Designing a nanobody against an SH3 domain-containing protein

The target is an SH3 domain-containing protein from Paenibacillaceae: MSQTYKVMIQHRINYPTPIELTQGQTVILGRVDDDPDGWRNWRYCYTLDHSMEGWVPEQIIQAKDKEGIITENYSAKELDVNEGDTVELLQELNGWGWCMSTNREYGWVPMRNLQLASQ

The starting nanobody, numbered sequentially along its chain, is: QVQLQESGGGLVQAGGSLRLSCAASGRTRYVVRMGWFRQAPGKEREFVAAINLDIGVTNYADSVKGRFTISRDNAKNTVYLQMNSLKPEDTAVYYCAAPRVPLGEEPYVYWGQGTQVTVSS

Modelled complex:
Amino acid sequence: MSQTYKVMIQHRINYPTPIELTQGQTVILGRVDDDPDGWRNWRYCYTLDHSMEGWVPEQIIQAKDKEGIITENYSAKELDVNEGDTVELLQELNGWGWCMSTNREYGWVPMRNLQLASQ
Amino acid sequence: QVQLQESGGGLVQAGGSLRLSCAASGRTRYVVRMGWFRQAPGKEREFVAAINLDIGVTNYADSVKGRFTISRDNAKNTVYLQMNSLKPEDTAVYYCAAPRVPLGEEPYVYWGQGTQVTVSS
Repeated sequence: MSQTYKVMIQHRINYPTPIELTQGQTVILGRVDDDPDGWRNWRYCYTLDHSMEGWVPEQIIQAKDKEGIITENYSAKELDVNEGDTVELLQELNGWGWCMSTNREYGWVPMRNLQLASQ
Repeated sequence: QVQLQESGGGLVQAGGSLRLSCAASGRTRYVVRMGWFRQAPGKEREFVAAINLDIGVTNYADSVKGRFTISRDNAKNTVYLQMNSLKPEDTAVYYCAAPRVPLGEEPYVYWGQGTQVTVSS
């Protein structure tokens, strides 16, 4: 069951060309985001042909050495939202929410920018 | 903040070689790419070379392919530009630069002070 959240702080897309991955795809593993002020459990990945790169939740990576197998379809697409907007939270990973806008656009928004809507 | 510091510039005869270095310090965790640009007097700054620090992929401007080599030492947060077969038209201030991947709309936002390379005929 999705839940309705209110956007308390606007979010702007950081990566306008997001990495897109399919289940079973192999990626090259880059650095992890382990900065205390950063986003835990996100890994920077590159497609084998180097055409796309981006942050991927570690939960969907089966890592082996310098490569990983992606275990579910994934998009790093972010959602531009303004303060006061309403979104549906569909999934939460590592401090980010996979959300749907009222215009049925999908993308990641930081959970700290969101608040559960009042009842 | 990321600070970039270039070194290794100087005066060299045409056909000679120089090696430039760029050391990065500060908050370098989100710097996955570093590059070199150059600017001759009265000209626009132009791309020279870049390297992805994670996977080692390199890109070069056509004017330097086969003569210049970019490399990295991730343990030192440093990239190098080996410049061989130098020509007078390579004379410029060389700048090290890096994008801010997690924050960035802009491709290269961190810039060094520059190091002068002068190639005499």

All structures and binding effects here are computed rather than measured, so they may be mistaken.

1. What does L53N/I55V do in the binder's CDR2, where Leu53 grazes target Arg31 and Ile55 rests against target Tyr46 and His50? Predicted binding is reduced, and the starting nanobody remains the working design. The model cannot place the variant reliably. Both edits remove hydrophobic surface, which may be the cost.

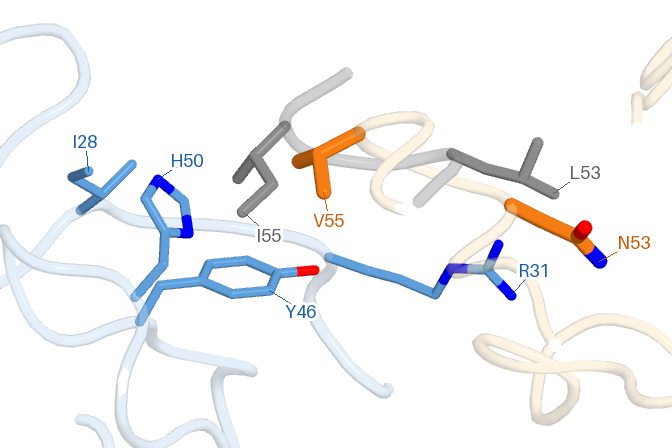
L53N/I55V is shown near target Ile28, Arg31, Tyr46 and His50, with old side chains gray, new ones orange and target residues blue. The close-ups each come from a single predicted structure, whose polar contacts are dashed; some don't hold up in repeat predictions, and the text doesn't count them.

2. Binder Asp54 forms a salt bridge with target Arg31, hydrogen-bonds to Tyr46 and lies against Gly30, while binder Val101 touches target Tyr44. How does D54W/V101L fare? Computed binding goes down. No dependable pose emerges, but tryptophan cannot supply the charge that paired with the arginine.

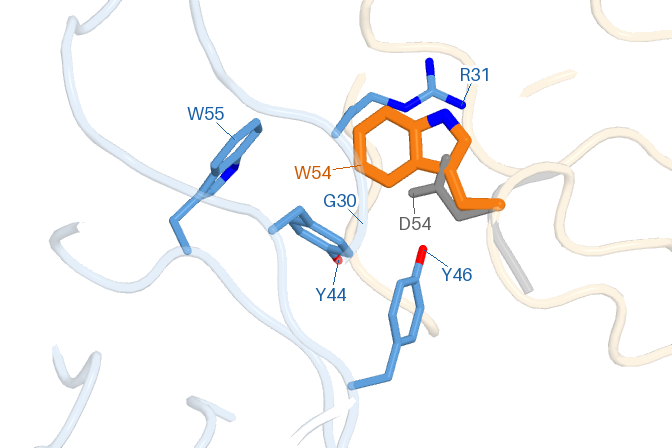
D54W is laid onto the earlier pose, near target Gly30, Arg31 and Tyr46.

3. What about D54N/I55T, which changes that same aspartate and the isoleucine beside target Tyr46 and His50? The pair is computed to be unfavorable, and its placement is uncertain. Asparagine keeps aspartate's shape without its charge, again suggesting that the salt bridge matters, though the more polar Thr55 could share the blame.

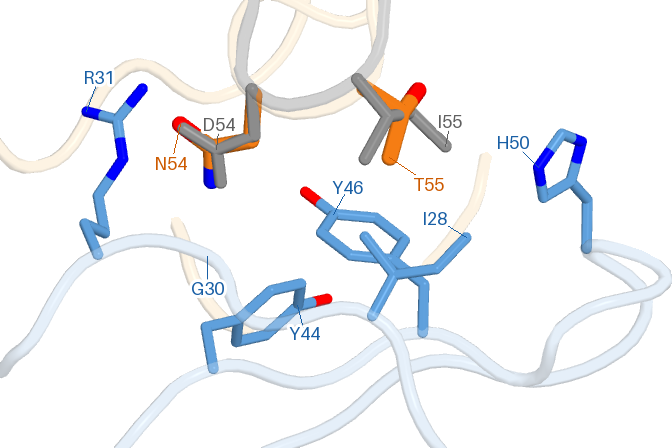
D54N/I55T is overlaid on the earlier pose, beside target Arg31, Tyr46 and His50.

4. Binder Val31 makes a backbone hydrogen bond to target Arg31, and binder Val101 meets target Tyr44. What follows from V31D/V101I? By the model, this variant is less likely to bind. With no trustworthy pose, the contacts cannot tell us whether the added charge or the added bulk is responsible.

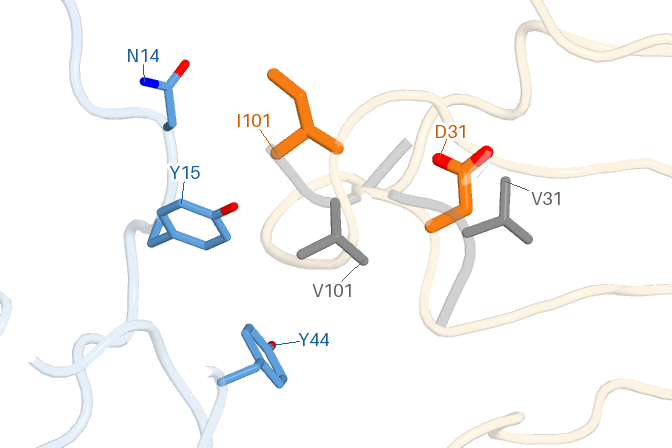
V31D/V101I appears with target Asn14, Tyr15 and Tyr44.

5. In CDR1, Arg29 forms a salt bridge with target Asp34, leans on Asp35 and makes a backbone hydrogen bond to Arg31, which binder Leu53 also brushes. Does R29D/L53W help or hurt? Predicted binding is reduced. The pose is unresolved, although an aspartate would plausibly be repelled by this acidic target loop.

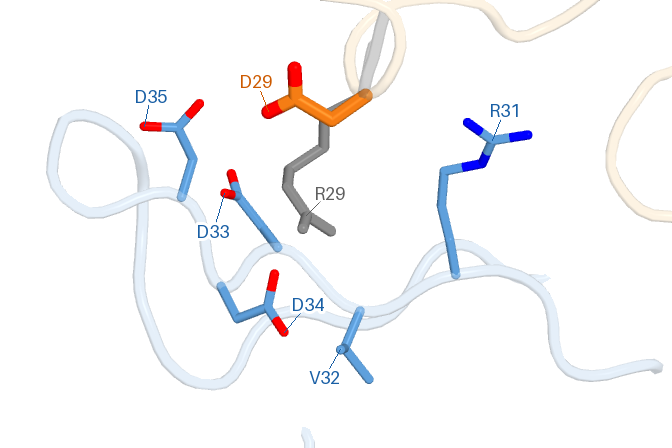
R29D is laid onto the earlier pose, alongside target Arg31, Asp33, Asp34 and Asp35.

6. Next to that arginine, binder Tyr30 hydrogen-bonds to target Asp33 and lies against Trp55. What happens when R29Y/Y30R swaps the two? Computed binding goes down, so the working design is still the original. The model settles on no clear complex. Since the composition is unchanged, the placement of ring and charge seems to matter.

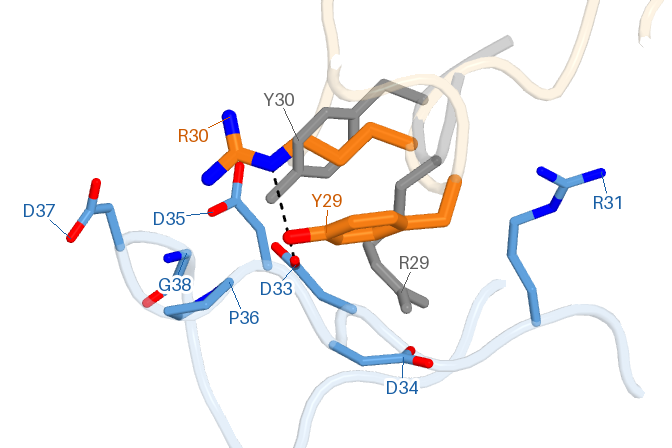
R29Y/Y30R is shown by target Arg31 and the loop from Asp33 to Gly38.

7. Where does R29S/V57Y lead, replacing the arginine paired with target Asp34 and a CDR2 valine that touches target His50? Predicted binding is improved, and both edits enter the working design. Binder Ser29 hydrogen-bonds to target Asp34 and keeps the Arg31 and Asp35 contacts. Binder Tyr57 rests on target His50, which Ile55 now leaves, and binder Asp54 gains a hydrogen bond to target Arg31's backbone. A small hydroxyl side chain may suffice at the acidic loop while a ring covers the histidine better, but neither edit is tested alone.

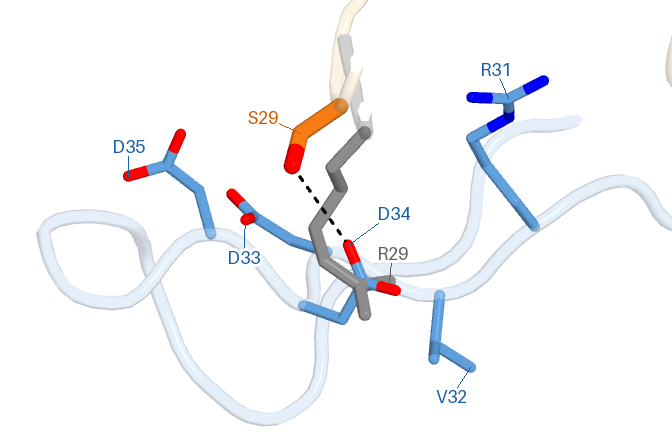
R29S is seen with target Arg31, Asp33, Asp34 and Asp35.

8. Binder Asn52 touches and hydrogen-bonds to target Tyr46, whereas Glu106 in CDR3 has no lasting contact. How does N52Y/E106P turn out? Computed binding goes up, and both edits are carried forward. Tyr52 sits against target Tyr46, and Pro106 skims target Asn14. Binder Val101 gains backbone hydrogen bonds to target Tyr15 and Trp55, binder Ser29 switches its hydrogen bond to target Asp35, and binder Asp54 lets go of Tyr46. Aromatic packing, a stiffer CDR3 or both could account for the gain.

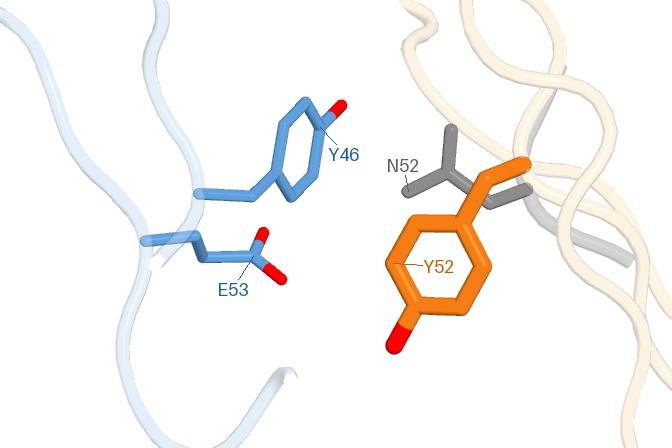
N52Y is shown with target Tyr46 and Glu53.

9. Binder Ile55 now lies against target Ile28 and Tyr46, and binder Glu105 only just reaches target Asn14. What is the effect of I55V/E105T? Predicted binding is greatly reduced, and the edits are dropped. Val55 keeps the same partners and Thr105 grazes target Tyr15, so the contacts do not explain so large a fall.

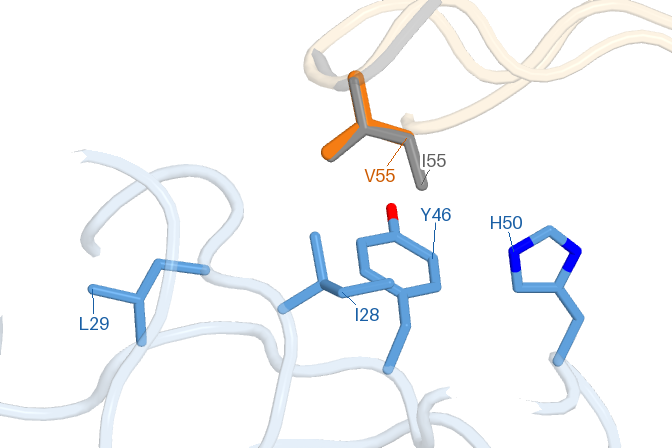
I55V appears among target Ile28, Leu29, Tyr46 and His50.

10. Binder Leu103 nestles among target Trp39, Trp42, Trp55 and Trp96, with a backbone hydrogen bond to Trp39. What comes of Y52N/L103P, which also changes the ring beside target Tyr46? The model finds this variant far less likely to bind. The pose shifts, and although Asn52 hydrogen-bonds to target Tyr46 and Glu53, Pro103 reaches only Trp96. Proline is short and has no backbone NH, so it probably serves this tryptophan cluster poorly.

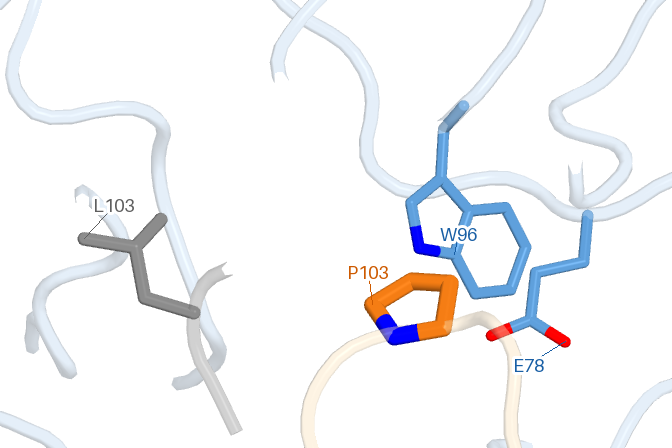
L103P is shown near target Glu78 and Trp96, with the old binder laid onto the new pose.

11. What does Y57T/G104S do, given that Tyr57 touches target His50 and Gly104 makes a backbone hydrogen bond to target Asn14? Computed binding goes down sharply, leaving the working design as it is. Thr57 still meets His50, but Ser104 holds no stable contact, binder Val101 loses its backbone hydrogen bonds, and Leu103 stops packing against target Trp39. Glycine may allow a loop shape that serine resists.

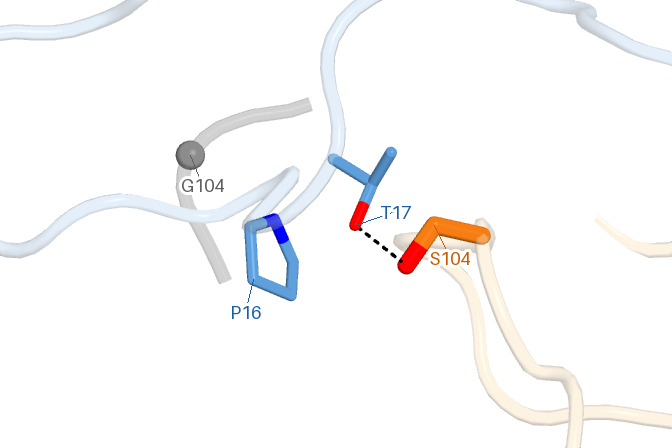
G104S is shown near target Pro16 and Thr17, with the old binder overlaid on the new pose.

12. Neither Pro99 nor Arg100 in CDR3 touches the target consistently, so what should we expect from P99D/R100D? The pair is computed to be strongly favorable and joins the working design. Neither aspartate makes a lasting contact either, so the contacts leave the gain unexplained. Altered loop shape or overall charge is a possibility.

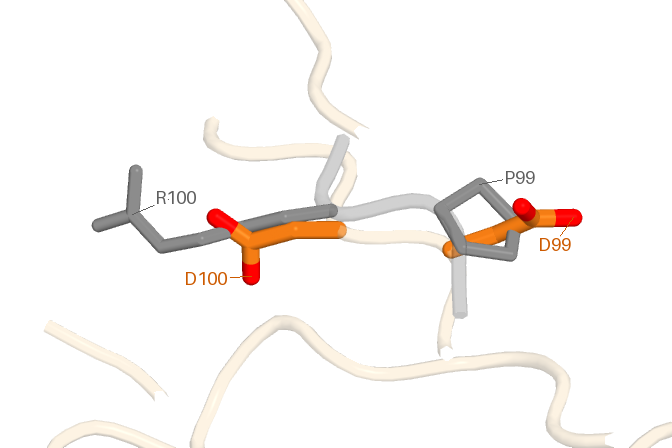
P99D/R100D is shown with no target residue close enough to draw.

13. Binder Pro102 has a backbone hydrogen bond with target Tyr15, and Leu103 occupies the tryptophan cluster. How does P102W/L103M compare? Predicted binding is reduced. Trp102 merely brushes target Asn14, Tyr15 and Trp39, Met103 finds no steady partner, and binder Gly104, Pro106 and Pro107 lose contacts. Binder Asp99 also nears the like-charged target Glu53. The loop appears to have been unseated.

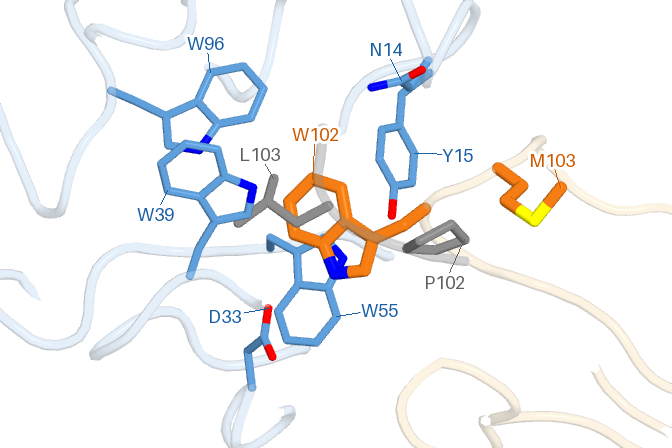
P102W/L103M appears near target Tyr15, Trp39, Trp55 and Trp96, with the old binder laid onto the new pose.

14. What about R27T/Y57T, at a CDR1 arginine lightly touching target Asp35 and the tyrosine on target His50? Computed binding goes down steeply, and no reliable pose is found. Both rounds containing Y57T fare badly, which hints that the ring matters, though each includes another edit.

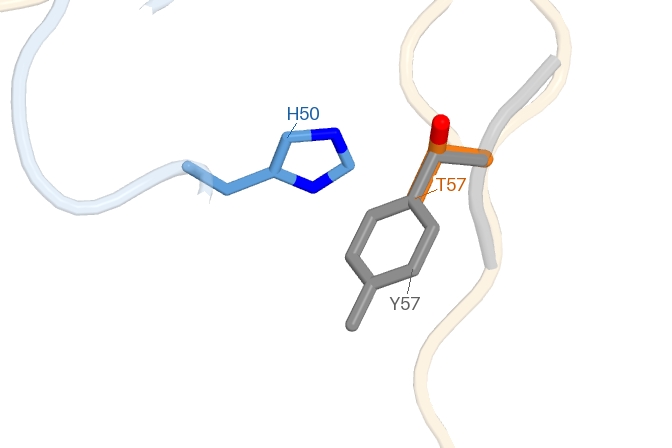
Y57T is laid onto the earlier pose beside target His50.

15. With binder Leu103 among the target's tryptophans and Pro106 against target Asn14, what does L103W/P106T bring? It is computed to be highly unfavorable. Trp103 touches the same tryptophans and hydrogen-bonds to target Asp33, and Thr106 hydrogen-bonds to Asn14. However, the backbone bond to Trp39 disappears, and binder Val32 leaves target Arg31. Crowding or a looser loop may outweigh the new bonds.

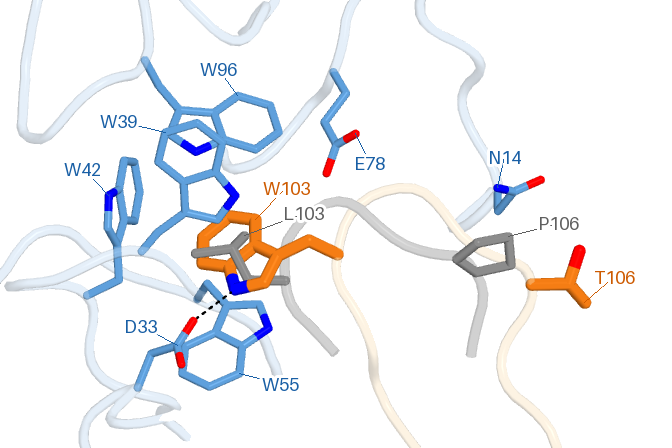
L103W/P106T is seen with target Asn14, Asp33, Trp39, Trp42, Trp55 and Trp96.

16. Binder Tyr30 hydrogen-bonds to target Asp33 and touches Asp35 and Trp55, while binder Arg33 forms a salt bridge with target Glu53. What results from Y30R/R33M? By the model, binding is less likely, and the working design stands. Arg30 keeps the packing and forms a salt bridge with Asp33, but Met33 has no stable contact and binder Ser29 loses its hydrogen bond to Asp35. The new ion pair apparently does not repay the losses.

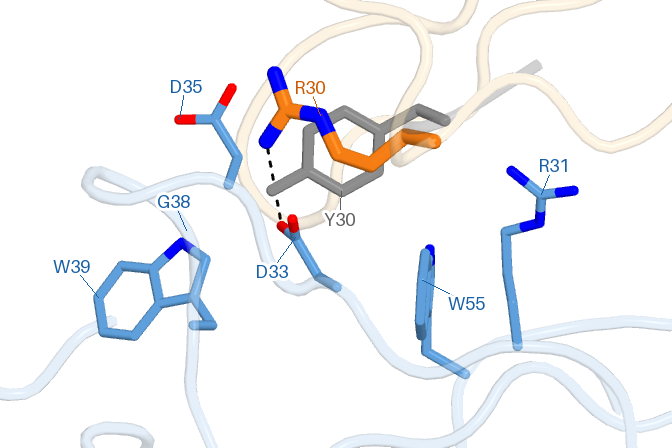
Y30R is shown with target Asp33, Asp35, Trp39 and Trp55.

The best design comes from round 12 and carries R29S/N52Y/V57Y/P99D/R100D/E106P, with predicted binding greatly improved over the start: QVQLQESGGGLVQAGGSLRLSCAASGRTSYVVRMGWFRQAPGKEREFVAAIYLDIGYTNYADSVKGRFTISRDNAKNTVYLQMNSLKPEDTAVYYCAADDVPLGEPPYVYWGQGTQVTVSS

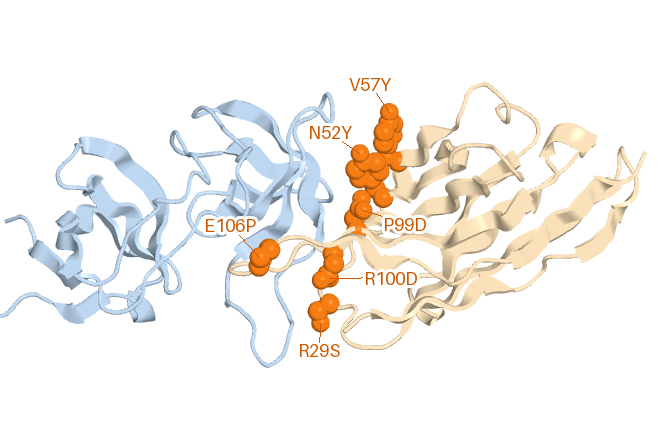
The whole final complex shows the target in pale blue, the binder in pale orange and side chains that differ from the start as orange spheres.

What, then, does this target want? Edits come in pairs throughout, so preferences at single positions are inferences. In CDR1, the predictions favor a small polar Ser29 and an aromatic Tyr30 along the target's acidic loop, with a positive Arg33 facing target Glu53. In CDR2, they favor a negative Asp54 against target Arg31, and aromatic or hydrophobic side chains at 52, 55 and 57 over target Tyr46, Ile28 and His50.

In CDR3, they favor leucine at 103 in the tryptophan cluster, with Pro102, Gly104 and Pro106 in a loop whose backbone hydrogen-bonds to target Asn14, Tyr15, Trp39 and Trp55. Aspartates at 99 and 100 are favored together despite making no steady contact. The predictions argue against removing the binder's charges at 33 or 54, placing an acid at 29, shrinking 55 or 57, and replacing the residues from 102 to 104.